# Shaping an antibody against an aminomethyltransferase C-terminal domain

The target comes from a bacterial protein containing an aminomethyltransferase C-terminal domain, and the binder is an antibody Fv. All structures and binding effects here are computed, and none is measured.

Target sequence: MLRKIRDEGPSRKLAAFSMIGRGIPRHGYVISDGQNAIGEVSSGGPSPTLDMNIGMGYVPIEYSTLGSTIFIEIRGRPVEAKVTTLPFYTRRRNA

Starting VH and VL: VH: EVQLVQSGAEVKKPGESLKISCKGSGYGSAYRRLSWVRQMPGKGLEWMGFIWMSVSSPNYAPSFQGQVTISADKSISTAYLQWSSLKASDTAMYYCARDIFQGGVYSFDSWGQGTLVTVSS VL: DIQMTQSPSSLSASVGDRVTITCRASQSVYSSFAWYQQKPGKAPKLLIYASSNLESGVPSRFSGSGSGTDFTLTISSLQPEDFATYYCQQSRYYAWTFGQGTKVEIK

The site has two stretches. One runs from V30 and S32 through the loop D33 to A37, ending at E40. The other runs from F71 and E73 through a loop at R75 and G76 to R77 and P78.

Numbering is sequential along each chain. Binder residues are marked VH or VL, and unmarked residues are the target's. Each mutant is built from and compared with the incumbent, the best design so far.

## VH Y to N at position 31

Does this CDR-H1 mutant retain less predicted affinity than the starting design? No, it holds more and becomes the incumbent. Both residues rest against N36 and form a backbone-to-backbone hydrogen bond with A37. That bond needs no aromatic ring, but the unchanged contacts leave the gain unexplained.

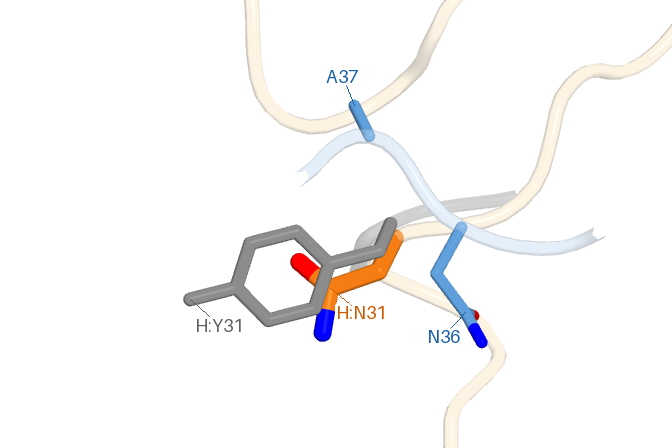
VH Y to N at position 31 beside N36 and A37, with the old side chain gray, the new one orange and target residues blue. These views use one predicted model apiece and draw its polar contacts as dashes; some don't hold up in repeat predictions, and the text doesn't count them.

## VL W to Y at position 96

Will this CDR-L3 swap let the binder engage the target more strongly? No, less strongly in the prediction, so it is dropped. VL W96 lies against G76, where the lack of a side chain lets a ring approach the backbone. The mutant has no reliable modelled pose, leaving the cause uncertain.

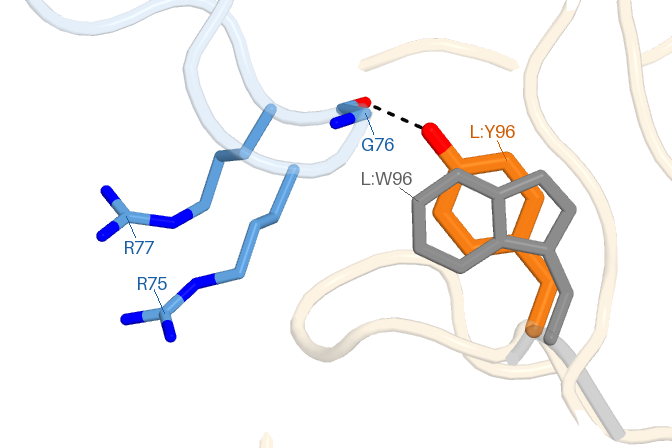
VL W to Y at position 96, with R75, G76 and R77.

## VH W to L at position 52

Can this CDR-H2 swap be regarded as beneficial? No, it is predicted to be highly detrimental and is discarded. VH W52 spreads across V30, N36, A37 and E73, bridging both stretches of the site. The mutant cannot be placed with confidence; leucine is probably too small to cover that surface.

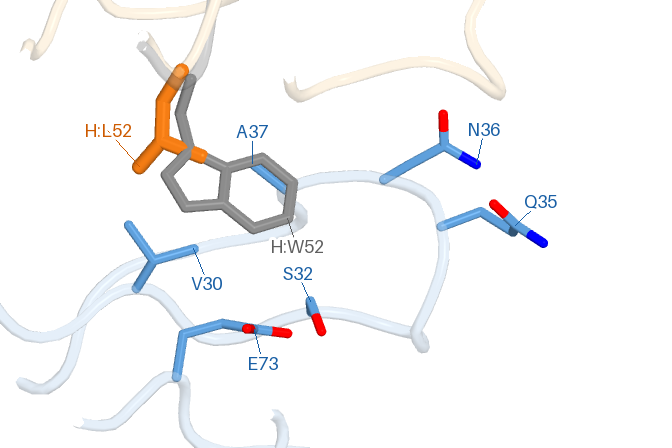
VH W to L at position 52, laid onto the earlier pose, with V30, N36, A37 and E73.

## VL Y to D at position 93 and Y to I at position 94

Does this CDR-L3 mutant retain less affinity than the incumbent? No, it is predicted to hold more, and both swaps carry forward. VL Y93 has no lasting contact, whereas VL D93 touches R75 and forms a salt bridge with it. VL I94 keeps the tyrosine's packing against R75 and adds hydrogen bonding through its own backbone. Opposite charge and backbone pairing both suit this arginine, but neither swap can be credited alone.

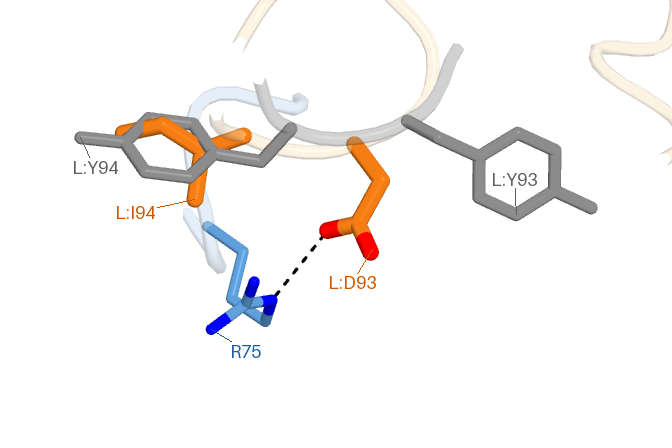
VL Y to D at position 93 and Y to I at position 94, with R75.

## VH R to Q at position 33

Will this CDR-H1 swap strengthen engagement? No, predicted binding is far weaker, and the arginine stays. VH R33 forms a salt bridge with E73 and a hydrogen bond to the G76 backbone. The mutant yields no dependable pose. Glutamine, shorter and neutral, presumably cannot supply the same reach and charge.

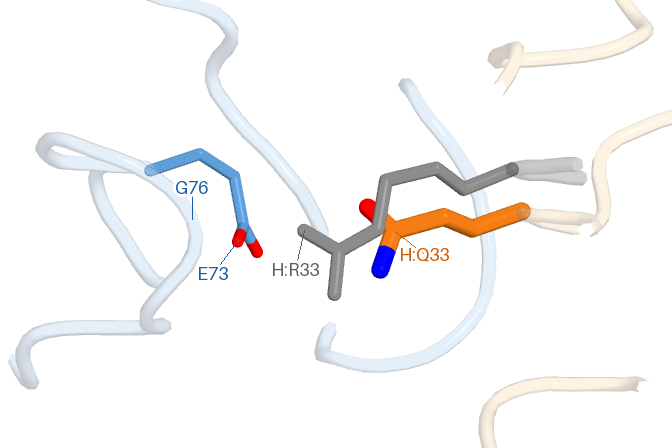
VH R to Q at position 33, with E73 and G76.

## VH W to F at position 52

Can phenylalanine here be regarded as beneficial? No, it is computed to be detrimental, and the incumbent stands. It keeps the tryptophan's contacts with V30, A37 and E73 but loses N36, while VH R32 loses Q35. The setback is milder than with leucine, suggesting that a flat ring helps and a larger one helps more.

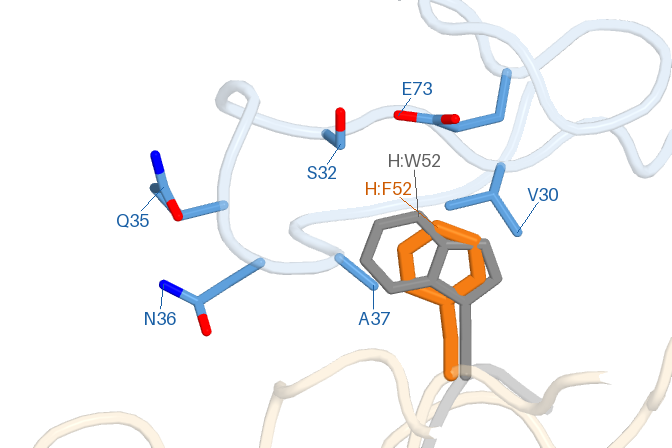
VH W to F at position 52, with V30, N36, A37 and E73.

## VH D to F at position 99

Does this CDR-H3 mutant retain less predicted affinity? Yes, it retains less and is set aside. VH D99 only grazes Q35, and phenylalanine makes no lasting contact. VH W52 and VH Y106 gain packing, but VH N31 loses its bond to A37, VH R32 its contact with Q35, and VH R33 its bond to G76. The bulky ring may be disturbing neighbouring CDR-H1.

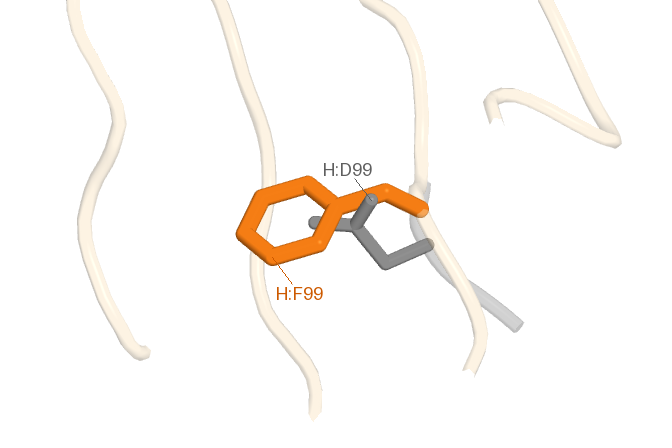
VH D to F at position 99, with no target residue close enough to draw.

## VH F to Y at position 101 and Y to H at position 106

Will these CDR-H3 swaps let the binder engage more strongly? No, about as strongly by prediction, so neither is kept. VH Y101 retains packing on G34 and P78 and a backbone bond to Q35, but loses packing on Q35 and F71. VH H106 still touches P78, trading the tyrosine's packing and hydrogen bonds at G34 and E73 for a bond to the G76 backbone. VH W52 also gains Q35, so gains may offset losses.

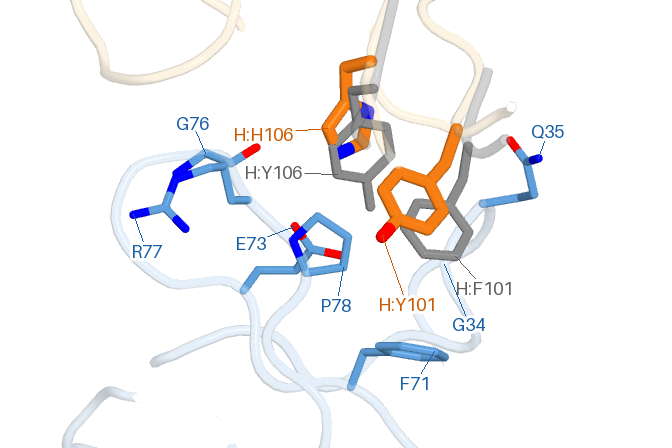
VH F to Y at position 101 and Y to H at position 106, with G34, Q35, F71, E73, G76 and P78.

## VH S to N at position 57

Can this CDR-H2 swap be regarded as beneficial? Yes, it is predicted to help, and the mutant takes over. Neither residue steadily touches the target. Elsewhere, VH V55 gains contact with V30 and the VH D99 backbone bonds to Q35, so the benefit may come indirectly through loop shape.

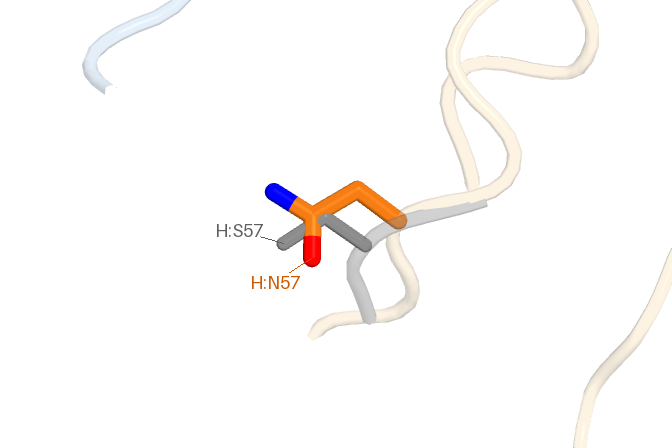
VH S to N at position 57, with no target residue within drawing range.

## VH F to Y at position 101

Does this swap, made alone, leave less affinity? No, predicted affinity is about the same, and phenylalanine stays. Tyrosine keeps the packing on G34, F71 and P78 and the backbone bond to Q35, losing only packing on Q35. The shared ring appears to do the work, with the hydroxyl finding no target partner.

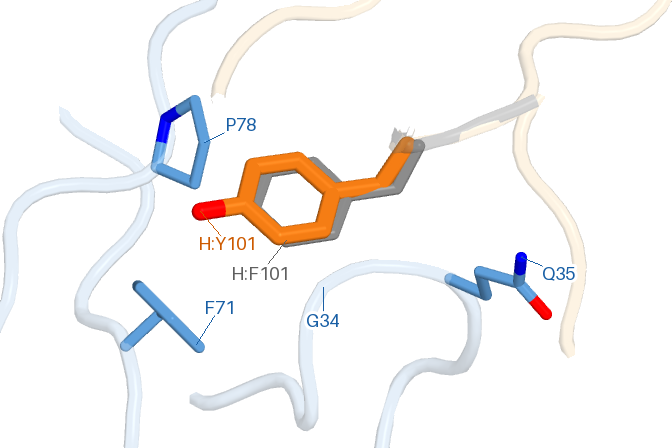
VH F to Y at position 101, with G34, Q35, F71 and P78.

## VL I to V at position 94

Will valine let the binder engage more strongly? No, computed binding is about as strong, and isoleucine remains. Valine keeps the packing and backbone-to-backbone bond with R75, though a further hydrogen bond to it disappears. Both side chains are hydrophobic and branch near the backbone, so they plausibly hold the loop similarly.

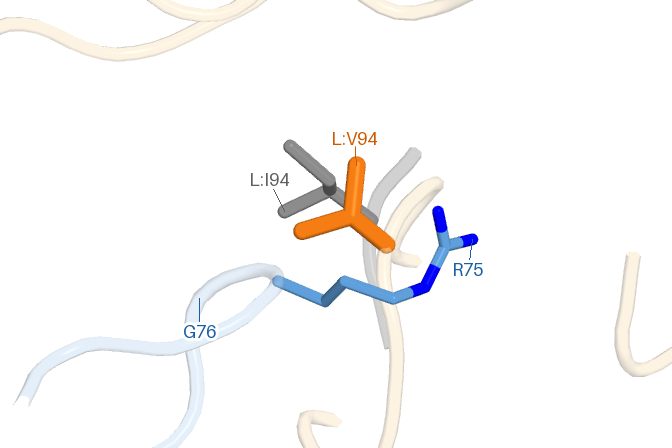
VL I to V at position 94, with R75 and G76.

## VL W to Y at position 96

Can this swap be regarded as beneficial in the present incumbent? Yes, it is now predicted to help and is kept. Tyrosine preserves the packing on G76 and adds a hydrogen bond to its backbone. VH V55 shifts from V30 to A37 and VH N57 reaches V30, while the bond from VH N31 to A37 and the salt bridge from VH R33 to E73 drop out.

Since the earlier attempt, VL 93, VL 94 and VH 57 have changed. The reworked CDR-L3 may now position the hydroxyl usefully.

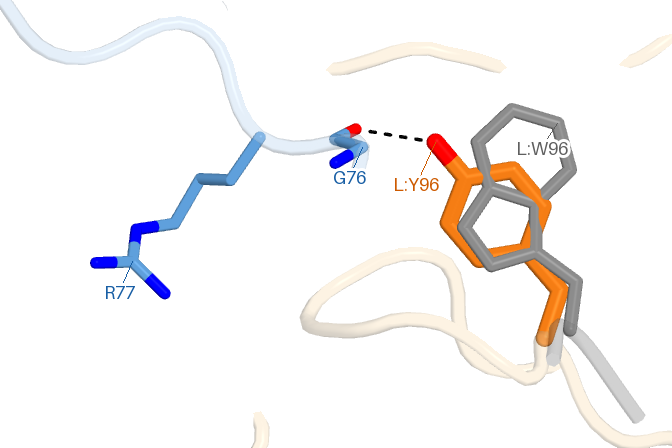
VL W to Y at position 96, with G76 and R77.

## VL Y to V at position 96

Does the valine mutant retain less predicted affinity? Yes, far less, and it is rejected. Tyrosine's packing and hydrogen bond at G76 vanish, as do contacts from VH V55, VH N57 and VH D99. Gains elsewhere, including VL I94 touching G76, do not compensate. Valine seems too short to reach.

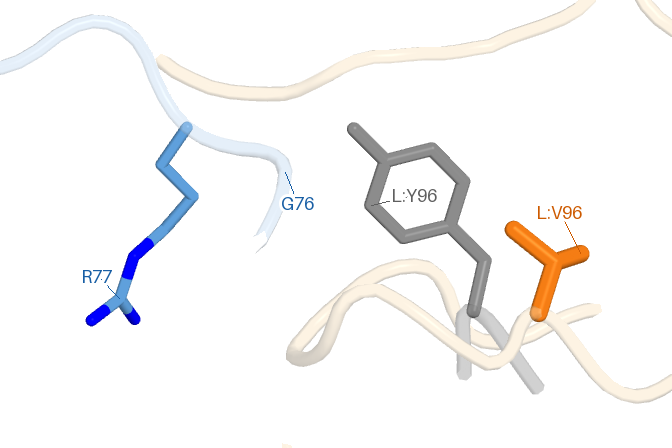
VL Y to V at position 96, with G76 and R77.

## VL Y to S at position 96

Will serine let the binder engage more strongly? No, far less strongly in the prediction, so tyrosine stays. Serine has no stable contact with G76 or any other target residue, and among other shifts VL D93 loses its packing on R75. A hydroxyl apparently helps only when something as long as a ring carries it to the target.

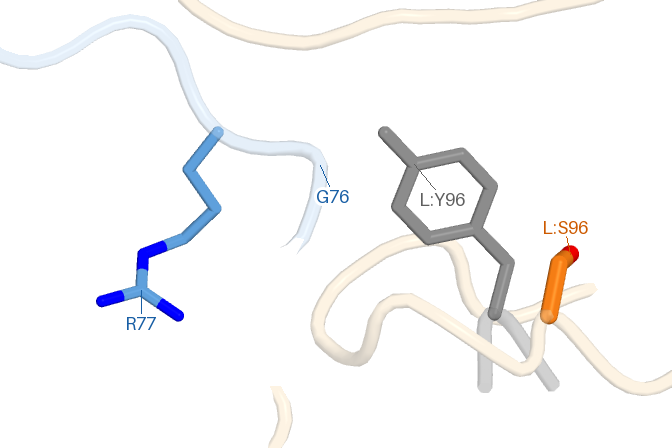
VL Y to S at position 96, with G76 and R77.

## VH W to D at position 52 and I to Q at position 100

Can this pair be regarded as beneficial? No, it is predicted to be severely detrimental and is discarded. No trustworthy pose emerges. VH I100 in CDR-H3 merely brushes Q35, whereas aspartate replaces the broad VH W52 ring with a negative charge near E73. The other swaps at VH 52 make it the likelier cause, though this mutant cannot separate the two.

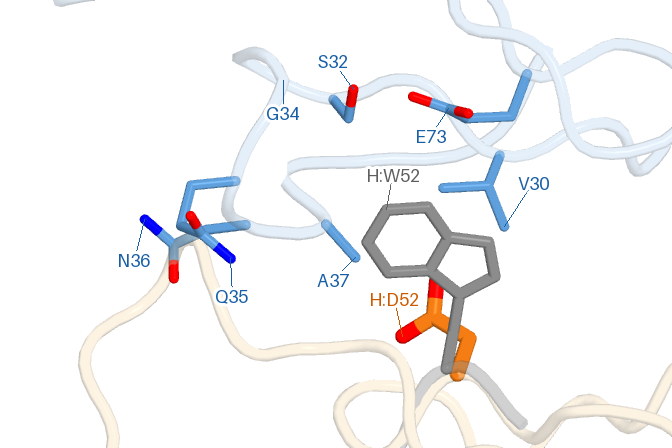
VH W to D at position 52, laid onto the earlier pose, with V30, N36, A37 and E73.

## VL R to G at position 92 and I to E at position 94

Does this CDR-L3 mutant retain less affinity? Yes, far less is predicted, and the incumbent stands. VL R92 packs against R77 despite their like charges, while glycine hardly reaches it. VL E94 keeps packing on R75 and gains a salt bridge, but loses isoleucine's backbone hydrogen bonding. VL D93 also loses packing on R75. Better charge matching seems unable to repay the lost fit, although the swaps are not tested separately.

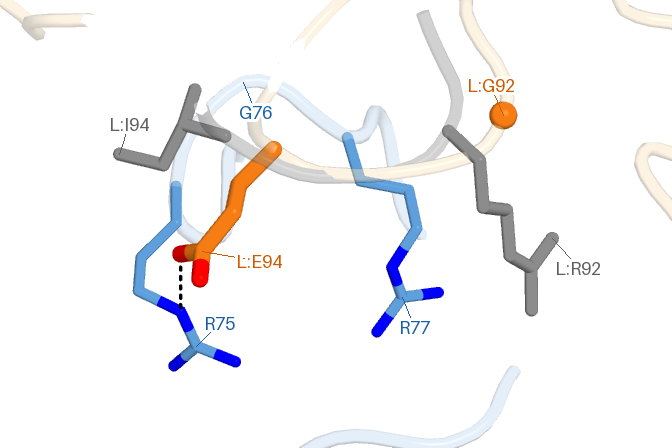
VL R to G at position 92 and I to E at position 94, with R75, G76 and R77.

## VH G to N at position 28 and V to L at position 55

Will these swaps let the binder engage more strongly? Yes, more strongly by prediction, and both are kept. VH 28 in CDR-H1 makes no lasting contact either way. In CDR-H2, VH V55 touches A37, whereas VH L55 meets hydrophobic V30, which VH N57 releases. The bond from VH N31 to A37 and the salt bridge from VH R33 to E73 return. Leucine's reach may help, but the credit belongs to the pair.

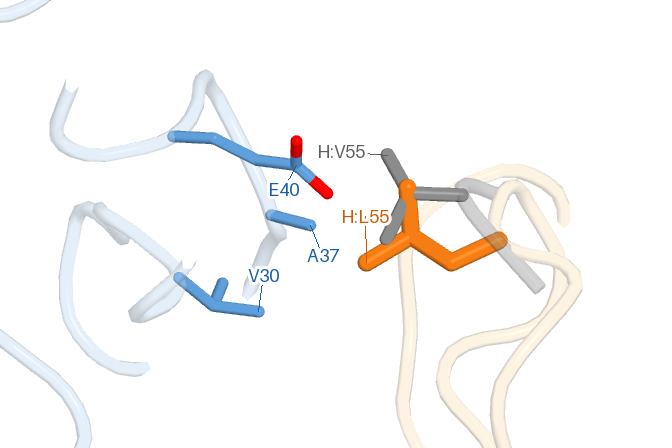
VH V to L at position 55, with V30, A37 and E40.

## VH N to K at position 31

Can lysine here be regarded as beneficial? No, it is predicted to be inconsequential, and asparagine stays. Both touch N36 and pair with the A37 backbone. A contact made through the backbone plausibly tolerates either polar side chain.

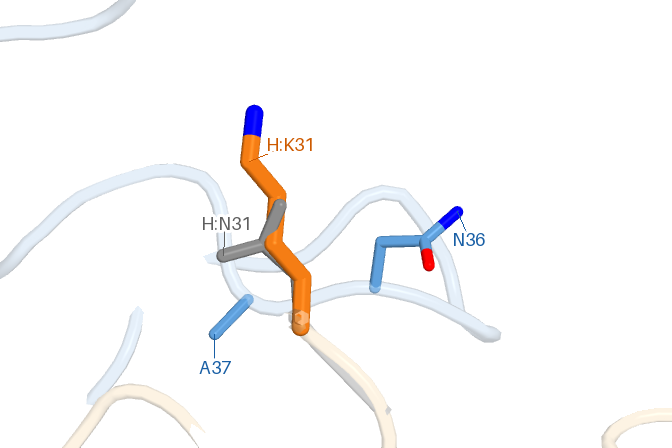
VH N to K at position 31, with N36 and A37.

## The resulting design

The best design carries VH N28, N31, L55 and N57, together with VL D93, I94 and Y96. Its predicted binding is far better than the starting design's, and its interface is modelled with confidence.

Final VH and VL: VH: EVQLVQSGAEVKKPGESLKISCKGSGYNSANRRLSWVRQMPGKGLEWMGFIWMSLSNPNYAPSFQGQVTISADKSISTAYLQWSSLKASDTAMYYCARDIFQGGVYSFDSWGQGTLVTVSS VL: DIQMTQSPSSLSASVGDRVTITCRASQSVYSSFAWYQQKPGKAPKLLIYASSNLESGVPSRFSGSGSGTDFTLTISSLQPEDFATYYCQQSRDIAYTFGQGTKVEIK

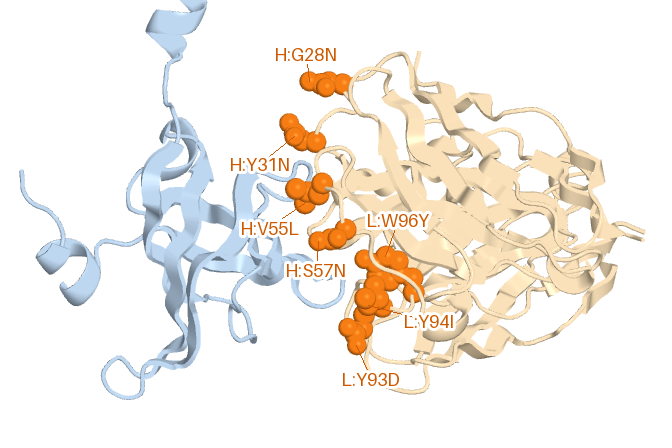
The whole final complex, with the target pale blue, the binder pale orange and side chains that differ from the start as orange spheres.

## What this target wants from a binder

In VH, the predictions favor tryptophan at 52 to span the site and arginine at 33 facing E73 and G76. They accept phenylalanine or tyrosine at 101 over G34 and P78, with VH Y106 alongside. At VH 31, asparagine or lysine fares better than tyrosine. Asparagine is favored at VH 57, and leucine at VH 55 with asparagine at VH 28.

In VL, they favor aspartate at 93 together with isoleucine or valine at 94 to hold R75. With those neighbours and VH N57 present, tyrosine at VL 96 suits the exposed G76 backbone best.

They disfavor smaller side chains at VH 52, short ones at VL 96, glutamine at VH 33 and a bulky ring at VH 99. They also disfavor pairing glycine at VL 92 with glutamate at VL 94, however attractive the charges look.